Exploring a nanobody against a molybdopterin synthase subunit

The target is the molybdopterin synthase sulfur carrier subunit from Staphylococcus: MQILYFAELKEILKKNTEIIEINDSISVKQLKETINAKYPEVSEKTYQIAVNEEFVQDNDTVKNMDIVALIPPVSGG

The starting nanobody, numbered sequentially along its chain, is: EVQLVESGGGLVQAGGSLRLSCVASGIEGSSLAMAWYRQPPGNERDWVATIMGRSPSYADSVKGRFTVSRDNAKNTLYLQMNSLEPEDTATYYCWDFEYEIWGQGTLVTVSS

In silico complex, binder last:
């Protein structure tokens, strides 16, 4: 999957995109857990998730070829 | 240079409607994600709505009353505001997540 980072996430992680390989599908909840484990510095941040330009919920599915956007609120900087 | 210019604000009675526009200039193609925020007088800037591609998300306080949309051919973000309440009085700003810029704002005043 390709992840797009926006706003404070991009600033904290020093990157605007990343490819994470998965062998099968994962849930949006599992995706959040993966990001938090890989990047503890963003584990406390709030953001919305869109998959292929559509906002999703925790139980929705992410596939290896999907484009995932992490969209935090714009607040204090 | 990239600029955002909001328009469509004004004075409206409670229960009325307004449509705000945010025109983006100086961009290459269309931005992937944009948002509306509002700042009530004497308060912090609050999130109103975000659009990703054509998929919208809304703050609870505006759900069912406000609709965000976009016209990529015109590089324009819209906010249709219906059933306006005095609590909706604020300066409304658009935000572009890719270029990380604010517009100058457009004032909406809802009278009772």
């Amino acid at each position: 999957m390709q992840i797009l980072y926006f706003a404070e996430l991009k600033e904290i992680l020093k990157k605007n995109t990343e490819i994470i390989e998965i062998n099968d599908s994962i849930s949006v909840k599992q995706l959040k857990e993966t990001i938090n484990a890989k990047y503890p510095e963003v584990s406390e941040k709030t953001y919305q998730i869109a998959v292929n330009e559509e906002f999703v919920q925790d139980n929705d599915t992410v596939k290896n070829m999907d484009i995932v956007a992490l969209i935090p609120p714009v607040s204090g900087g | 240079e990239v600029q955002l210019v909001e328009s469509g604000g004004g004075l409206v009675q409670a229960g009325g409607s307004l449509r705000l526009s945010c025109v983006a200039s100086g961009i290459e193609g269309s931005s992937l994600a944009m948002a509306w925020y509002r700042q009530p007088p004497g308060n912090e800037r609050d999130w109103v709505a975000t659009i990703m591609g054509r998929s919208p998300s809304y703050a609870d306080s505006v759900k069912g009353r406000f609709t965000v949309s976009r016209d990529n051919a015109k590089n324009t973000l819209y906010l249709q505001m219906n059933s306006l309440e005095p609590e909706d009085t604020a300066t409304y700003y658009c935000w572009d997540f890719e270029y990380e810029i604010w517009g100058q704002g457009t004032l909406v005043t809802v009278s009772s």

Every structure here, and every gain, loss or tie in binding, is a computed estimate rather than a measurement.

The first round makes the swap Pro56Gly in the binder's CDR2, and predicted affinity rises. Proline only grazes the target's Phe55, and glycine does the same, so the contacts don't explain the gain. One possibility is that trading a rigid residue for a flexible one lets the loop settle more comfortably. Gly56 becomes part of the running best.

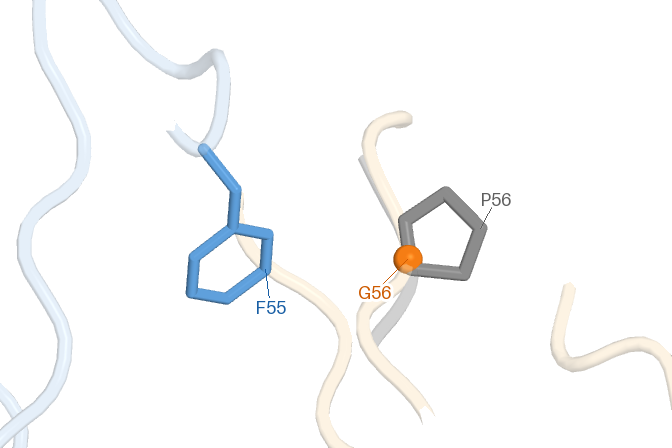
Pro56Gly beside the target's Phe55, with the old side chain in gray, the new one in orange and the target's residues in blue. Throughout, dashed lines are the polar contacts of just the one model drawn; the text follows the consensus of the predictions, so the two can differ.

Round two pairs Ser55Gly in CDR2 with Phe97Lys in CDR3, and the variant is predicted to engage the target far less strongly than the running best. The binder's Ser55 lies against the target's Glu54 and hydrogen bonds to the backbone of its Phe55, while Phe97 nestles among the target's Phe6, Ala7, Ile71 and Val74. After the swaps, the complex can't be modelled reliably. Putting a charged lysine into that greasy patch looks costly, but losing the serine may matter too. Neither swap is kept.

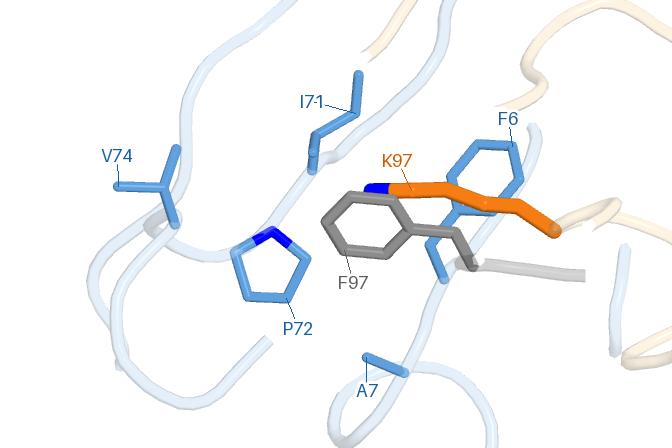
Phe97Lys, shown with the target's Phe6, Ala7, Ile71, Pro72 and Val74.

Round three tries Gly53Leu and Ser55Thr, both in CDR2, and the prediction flags a large loss of affinity. The binder's Gly53 only brushes the target's Glu53, and Ser55 sits against the target's Glu54 and Phe55. The variant has no dependable placement on the target, so there are no new contacts to inspect. Both swaps add bulk, which may crowd the loop, though either could be responsible. The running best stands.

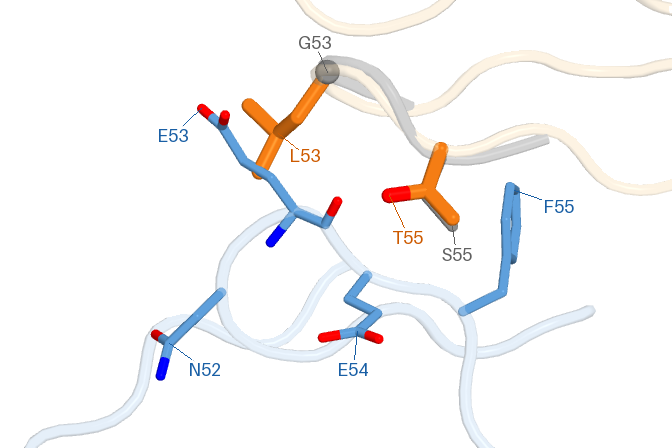
Gly53Leu and Ser55Thr, laid onto the earlier design's pose, near the target's Asn52, Glu53, Glu54 and Phe55.

Round four combines Ser57Asn in CDR2 with Phe97Tyr in CDR3, and the pair greatly stabilizes the modelled complex. Asn57 keeps the serine's hydrogen bond to the target's Gln48 and its contact with the target's Phe55, and now rests against Gln48 as well. Tyr97 holds the same hydrophobic patch as phenylalanine and adds a hydrogen bond to the backbone of the target's Pro72, presumably through its hydroxyl. Each swap preserves what was there and adds something, so the credit can't be divided. Both are carried forward.

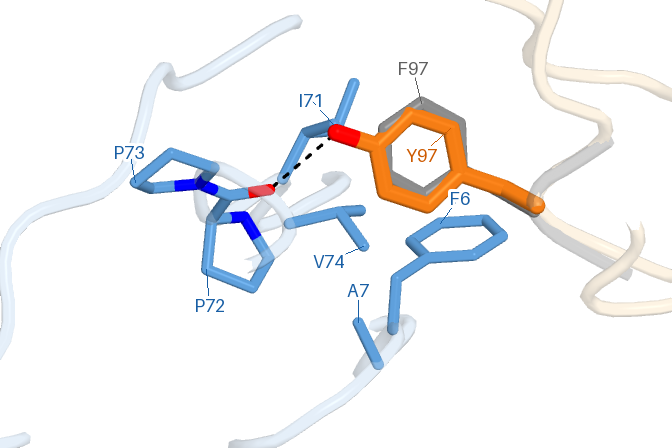
Phe97Tyr among the target's Phe6, Ala7, Ile71, Pro72, Pro73 and Val74.

Round five is Trp95Gly, at the base of CDR3, a swap that would probably compromise binding severely. The tryptophan lies against the target's Val74, and with glycine there the prediction finds no convincing way to seat the binder. Removing so large a ring likely leaves a hole beside the valine, and may also take support from the binder's own loop. Trp95 stays.

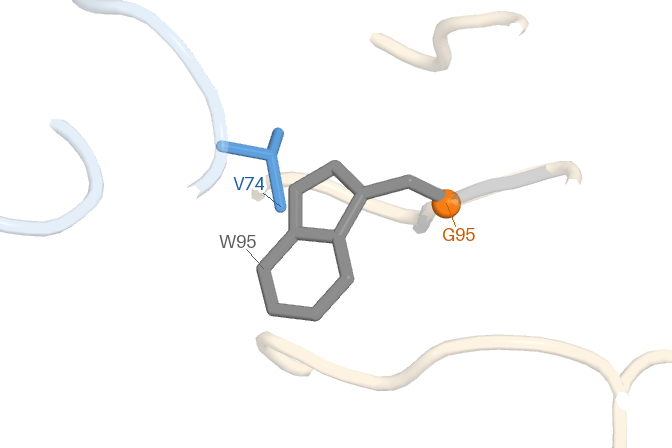
Trp95Gly next to the target's Val74.

Round six makes Ser55Ala on its own, and predicted affinity falls. Alanine still touches the target's Phe55, but the hydrogen bond to that residue's backbone is gone. The surroundings shift too: the binder's Leu32 and Met52 let go of the target's Glu53, its Arg45 leaves the target's Gly76, and its Ala33 meets the target's Phe6. The serine's hydroxyl seems to help hold CDR2 in position, and the running best keeps it.

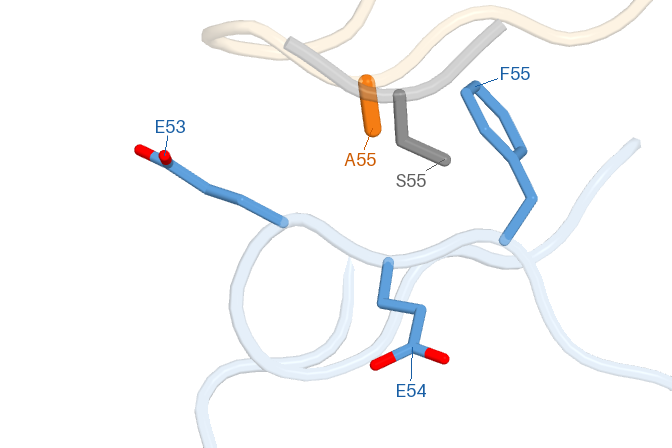
Ser55Ala alongside the target's Glu53, Glu54 and Phe55.

In round seven, the Asn57Asp variant is expected to engage the target less strongly than the running best. Aspartate makes the same hydrogen bond to the target's Gln48 and the same contacts with its Gln48 and Phe55, so the contacts alone give no reason. The two side chains are nearly identical in shape, which points to charge. A carboxylate is costly to shield from water, and this stretch of the target is already acidic. The swap is dropped.

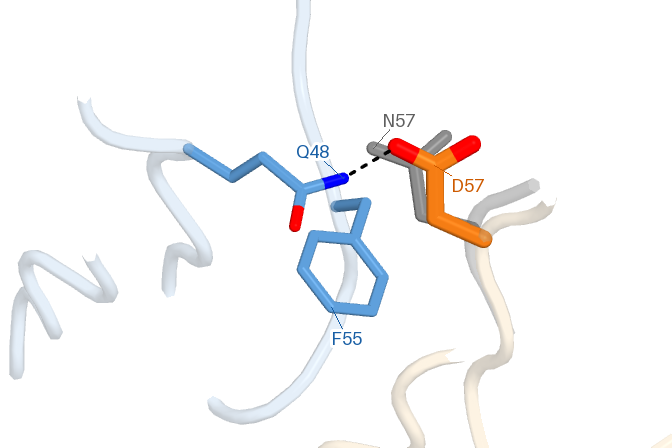
Asn57Asp with the target's Gln48 and Phe55.

Round eight brings Asn57Ala together with Glu98Asp in CDR3, and the prediction suggests little or no change in affinity. Ala57 stays against the target's Phe55 but loses its hold on Gln48. Asp98 grazes the target's Phe6, where glutamate had no consistent contact, and the binder's Leu32 moves from the target's Glu53 to Phe6. The tie could mean that both swaps are harmless, or that one offsets the other. The running best is unchanged.

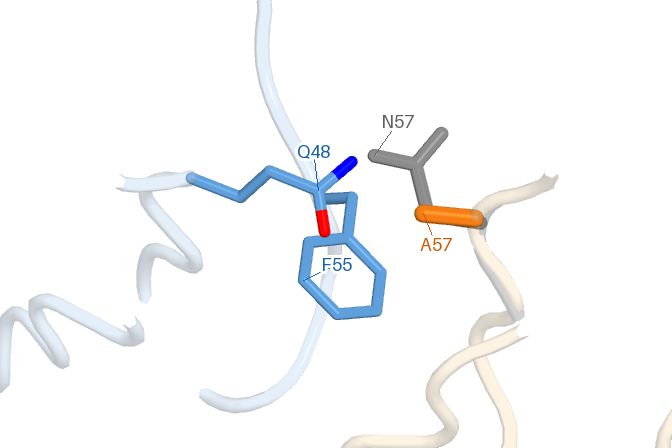
Asn57Ala, shown with the target's Gln48 and Phe55.

Round nine tries Ser55Glu, which sharply destabilizes the predicted complex. Glutamate retains both the contact with the target's Phe55 and a hydrogen bond to its backbone, but it also presses against the target's Glu54, bringing like charges together. Repulsion is the likely cost, and keeping the hydrogen bond doesn't make up for it. Taken with the alanine result, this suggests that the binder's position 55 suits something small, polar and uncharged. Serine remains.

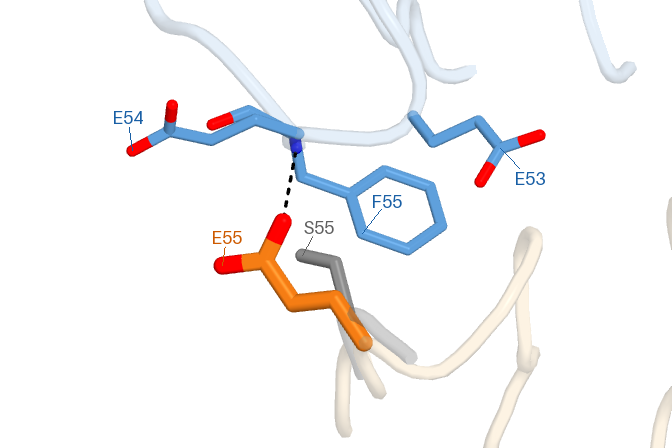
Ser55Glu near the target's Glu53, Glu54 and Phe55.

Round ten is Leu32Ile in CDR1, which would probably leave binding about where it is. Leucine touches the target's Glu53, whereas isoleucine leans on the target's Phe6. The side chains are equal in size and similarly greasy, and trading one neighbour for another appears to be an even exchange. The running best keeps leucine.

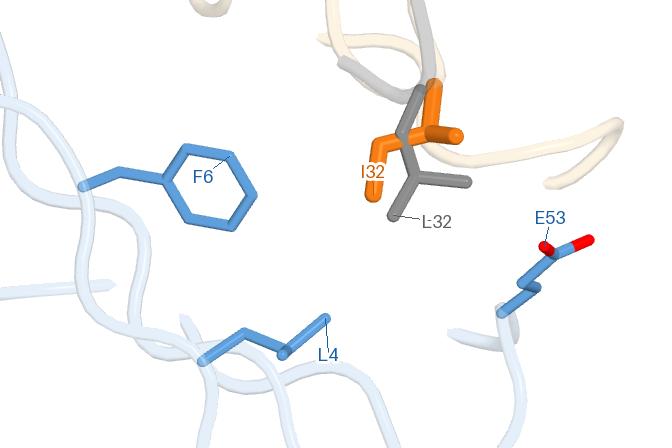
Leu32Ile with the target's Leu4, Phe6 and Glu53.

Round eleven shortens two CDR3 side chains with Tyr97Val and Glu100Asp, and predicted affinity drops steeply. Val97 still reaches the target's Phe6 and Ile71, but loses Ala7, Val74 and the hydrogen bond to Pro72. The binder's Glu100 forms a salt bridge with the target's Lys10 while sitting near the target's Glu11. Asp100 loses the bridge yet stays close to that like charge.

Other contacts rearrange, with the binder's Trp95 picking up the target's Ala7 and its Met52 slipping off the target's Ile71. Both new side chains seem too short for their jobs, although their shares of the loss can't be separated. Neither is kept.

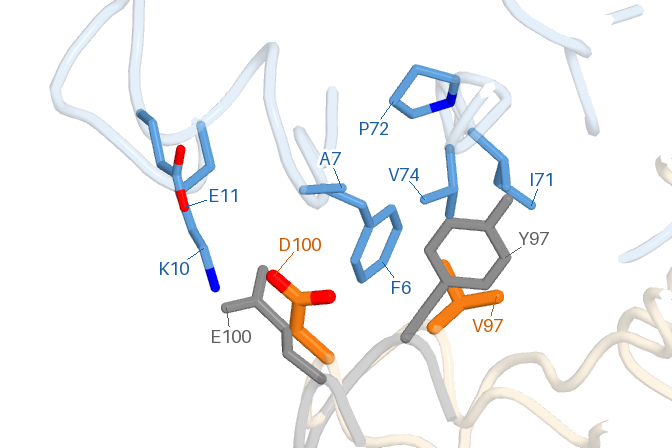
Tyr97Val and Glu100Asp, with the target's Phe6, Ala7, Lys10, Glu11, Ile71, Pro72 and Val74.

Round twelve combines Gly56Pro in CDR2 with Tyr99His in CDR3, and the variant is modelled as binding less strongly than the running best. Position 56 skims the target's Phe55 either way, and neither residue at 99 makes lasting contact with the target, so the contacts offer no explanation. Restoring proline undoes the first round's swap, which fits a preference for glycine, but histidine may contribute as well. Both swaps are set aside.

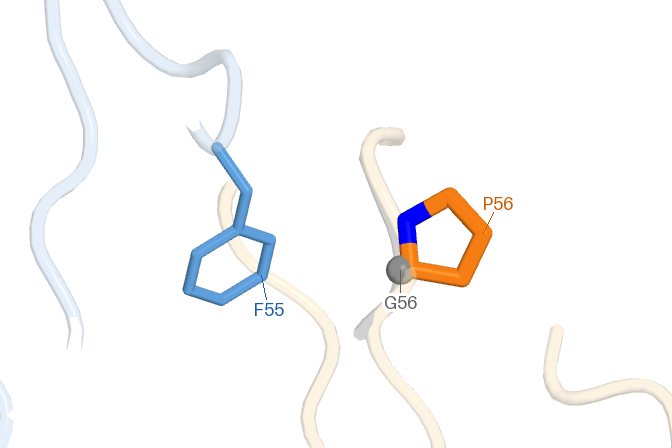
Gly56Pro beside the target's Phe55.

Round thirteen changes CDR1 with Glu28Thr and Ala33Val, and the prediction flags a gain in affinity. Position 28 has no regular contact with the target before or after. Alanine at 33 has none either, but valine reaches the target's Phe6 and Ile71, joining Tyr97 on the hydrophobic patch. Filling that space is the visible explanation, though removing a negative charge at 28 could also help against an acidic target. Both swaps enter the running best.

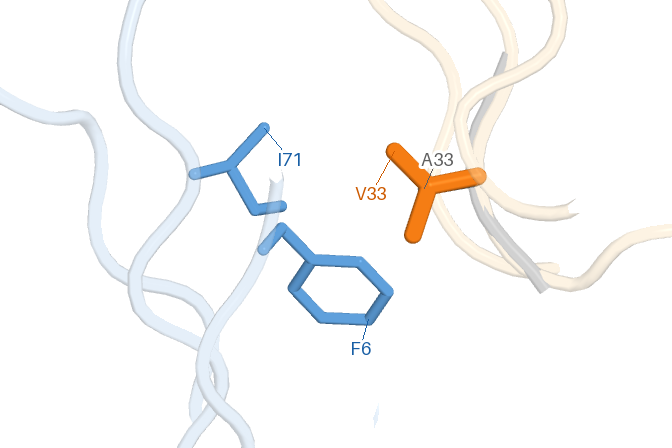
Ala33Val with the target's Phe6 and Ile71.

Round fourteen makes Glu100Val, and the computed complex is strongly destabilized. Valine gives up the salt bridge to the target's Lys10 and finds no steady contact in its place. The binder's Arg45 and Trp102 also lose touch with the target's Gly76. The swap does remove the like charge near the target's Glu11, so the bridge appears to be worth more than that repulsion costs. Glu100 stays.

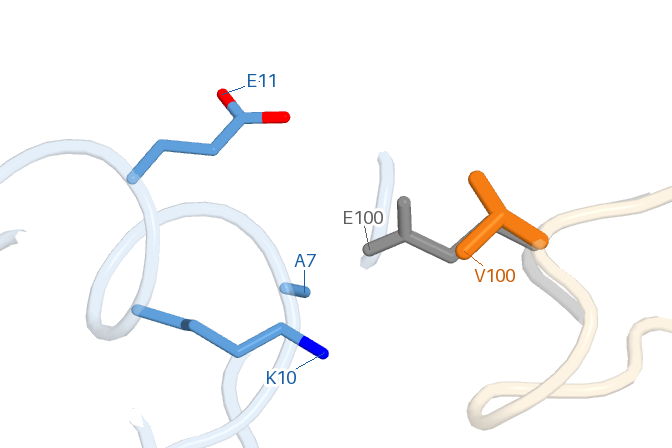
Glu100Val near the target's Ala7, Lys10 and Glu11.

Round fifteen pairs Leu32Phe with Tyr97Ala, and binding would probably be badly compromised. In the running best, Leu32 touches the target's Glu53, while Tyr97 covers the hydrophobic patch and bonds to the backbone of the target's Pro72. The variant yields no trustworthy model of the complex. Stripping away the tyrosine ring is a natural suspect, in line with the lysine and valine variants, but each of these came with a second swap, and a bulkier residue at 32 could do harm too. The pair is discarded.

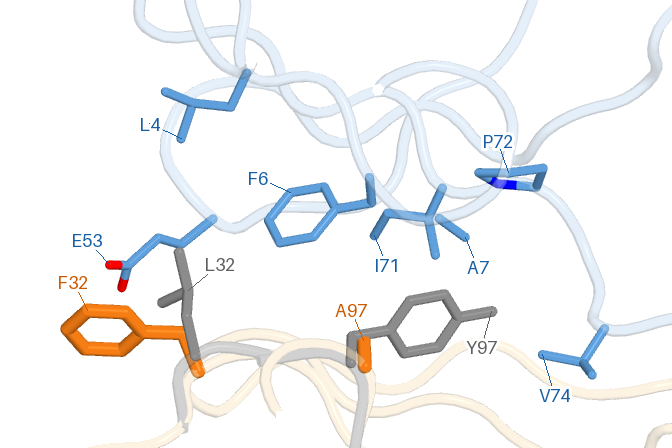
Leu32Phe and Tyr97Ala, with the target's Leu4, Phe6, Ala7, Glu53, Ile71, Pro72 and Val74.

Round sixteen tests Glu98Asp by itself, and predicted affinity improves. Aspartate lightly touches the target's Phe6, where glutamate had no stable contact, while the binder's Leu32 leaves the target's Glu53 and its Met52 leaves the target's Ala50. These small shifts don't account for the gain. The result does hint that Asp98 masked a cost of Asn57Ala in round eight, although CDR1 has changed since then. Asp98 is carried forward.

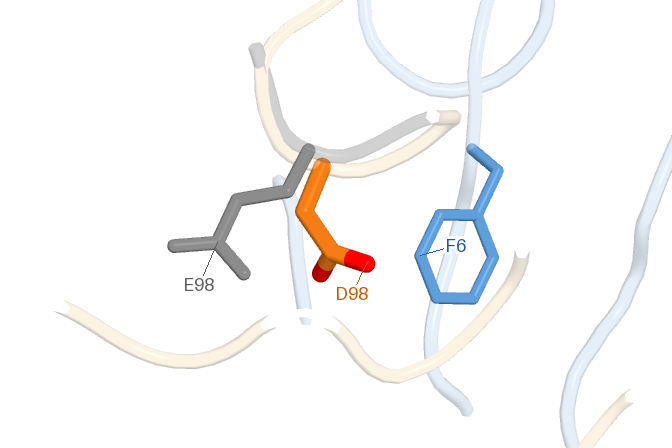
Glu98Asp next to the target's Phe6.

In round seventeen, the Tyr97Trp variant is predicted to engage the target much less strongly than the running best. Tryptophan keeps the target's Phe6, Ala7, Ile71 and Val74 and spreads onto Pro72 and Pro73, but the hydrogen bond to the Pro72 backbone disappears. Over in CDR2, the binder's Ser55 no longer rests against the target's Phe55. Touching more of the target is no guarantee of a better fit: the larger ring probably nudges the binder out of position, besides lacking the hydroxyl. Tyrosine is retained.

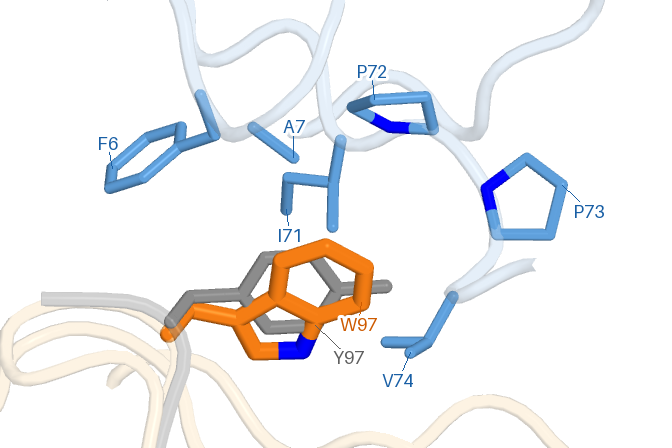
Tyr97Trp among the target's Phe6, Ala7, Ile71, Pro72, Pro73 and Val74.

Round eighteen tries Glu100Ile, and the prediction flags a loss of affinity. Like valine, isoleucine forfeits the salt bridge to the target's Lys10 and makes no lasting contact of its own. The binder's Leu32 gains a contact with the target's Phe6, but the variant still falls short. Two hydrophobic replacements now point the same way, suggesting that this position is valued for its charge. The swap is rejected.

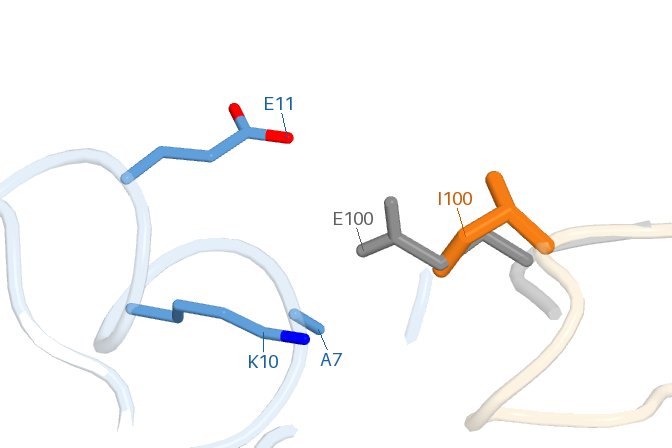
Glu100Ile near the target's Ala7, Lys10 and Glu11.

The best design overall is the one from round sixteen, carrying Glu28Thr, Ala33Val, Pro56Gly, Ser57Asn, Phe97Tyr and Glu98Asp. It is predicted to bind far better than the starting nanobody, and its interface is modelled with confidence.

Its sequence is: EVQLVESGGGLVQAGGSLRLSCVASGITGSSLVMAWYRQPPGNERDWVATIMGRSGNYADSVKGRFTVSRDNAKNTLYLQMNSLEPEDTATYYCWDYDYEIWGQGTLVTVSS

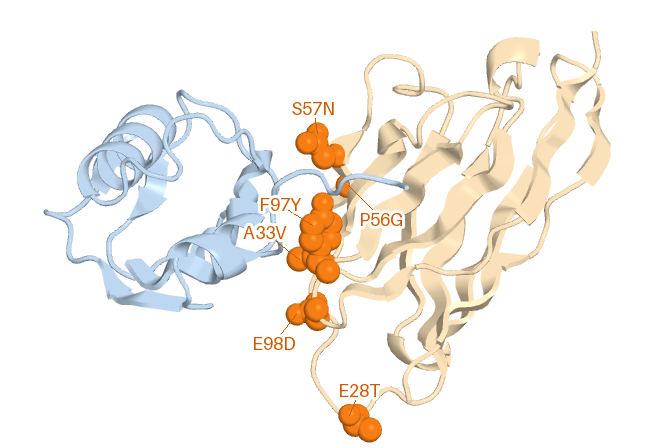
The whole final complex, with the target in pale blue, the binder in pale orange and the side chains that differ from the start as orange spheres.

The predictions favor a binder that covers the target's hydrophobic patch of Phe6, Ala7, Ile71 and Val74 snugly. Tyrosine at binder position 97 suits it best among the residues tried, with a ring for the patch and a hydrogen bond to the Pro72 backbone, and valine at 33 adds to the coverage. The binder's Trp95 supplies bulk against the target's Val74, alongside the framework residues Tyr37 and Trp102, which were never varied. Tryptophan at 97 and glycine at 95 are swaps to avoid, and every variant with a small or charged residue at 97 also fares poorly.

Around the target's Gln48, Glu54 and Phe55, the predictions favor neutral hydrogen bonding partners, serine at binder position 55 and asparagine at 57, with glycine between them and the unvaried Thr50 and Met52 resting on the target's Phe55. Acidic side chains at 55 or 57 are disfavored. Negative charge is favored at binder position 100, where glutamate is long enough to reach the target's Lys10 and hydrophobic replacements lose ground. Aspartate is preferred to glutamate at 98, for reasons the contacts leave open.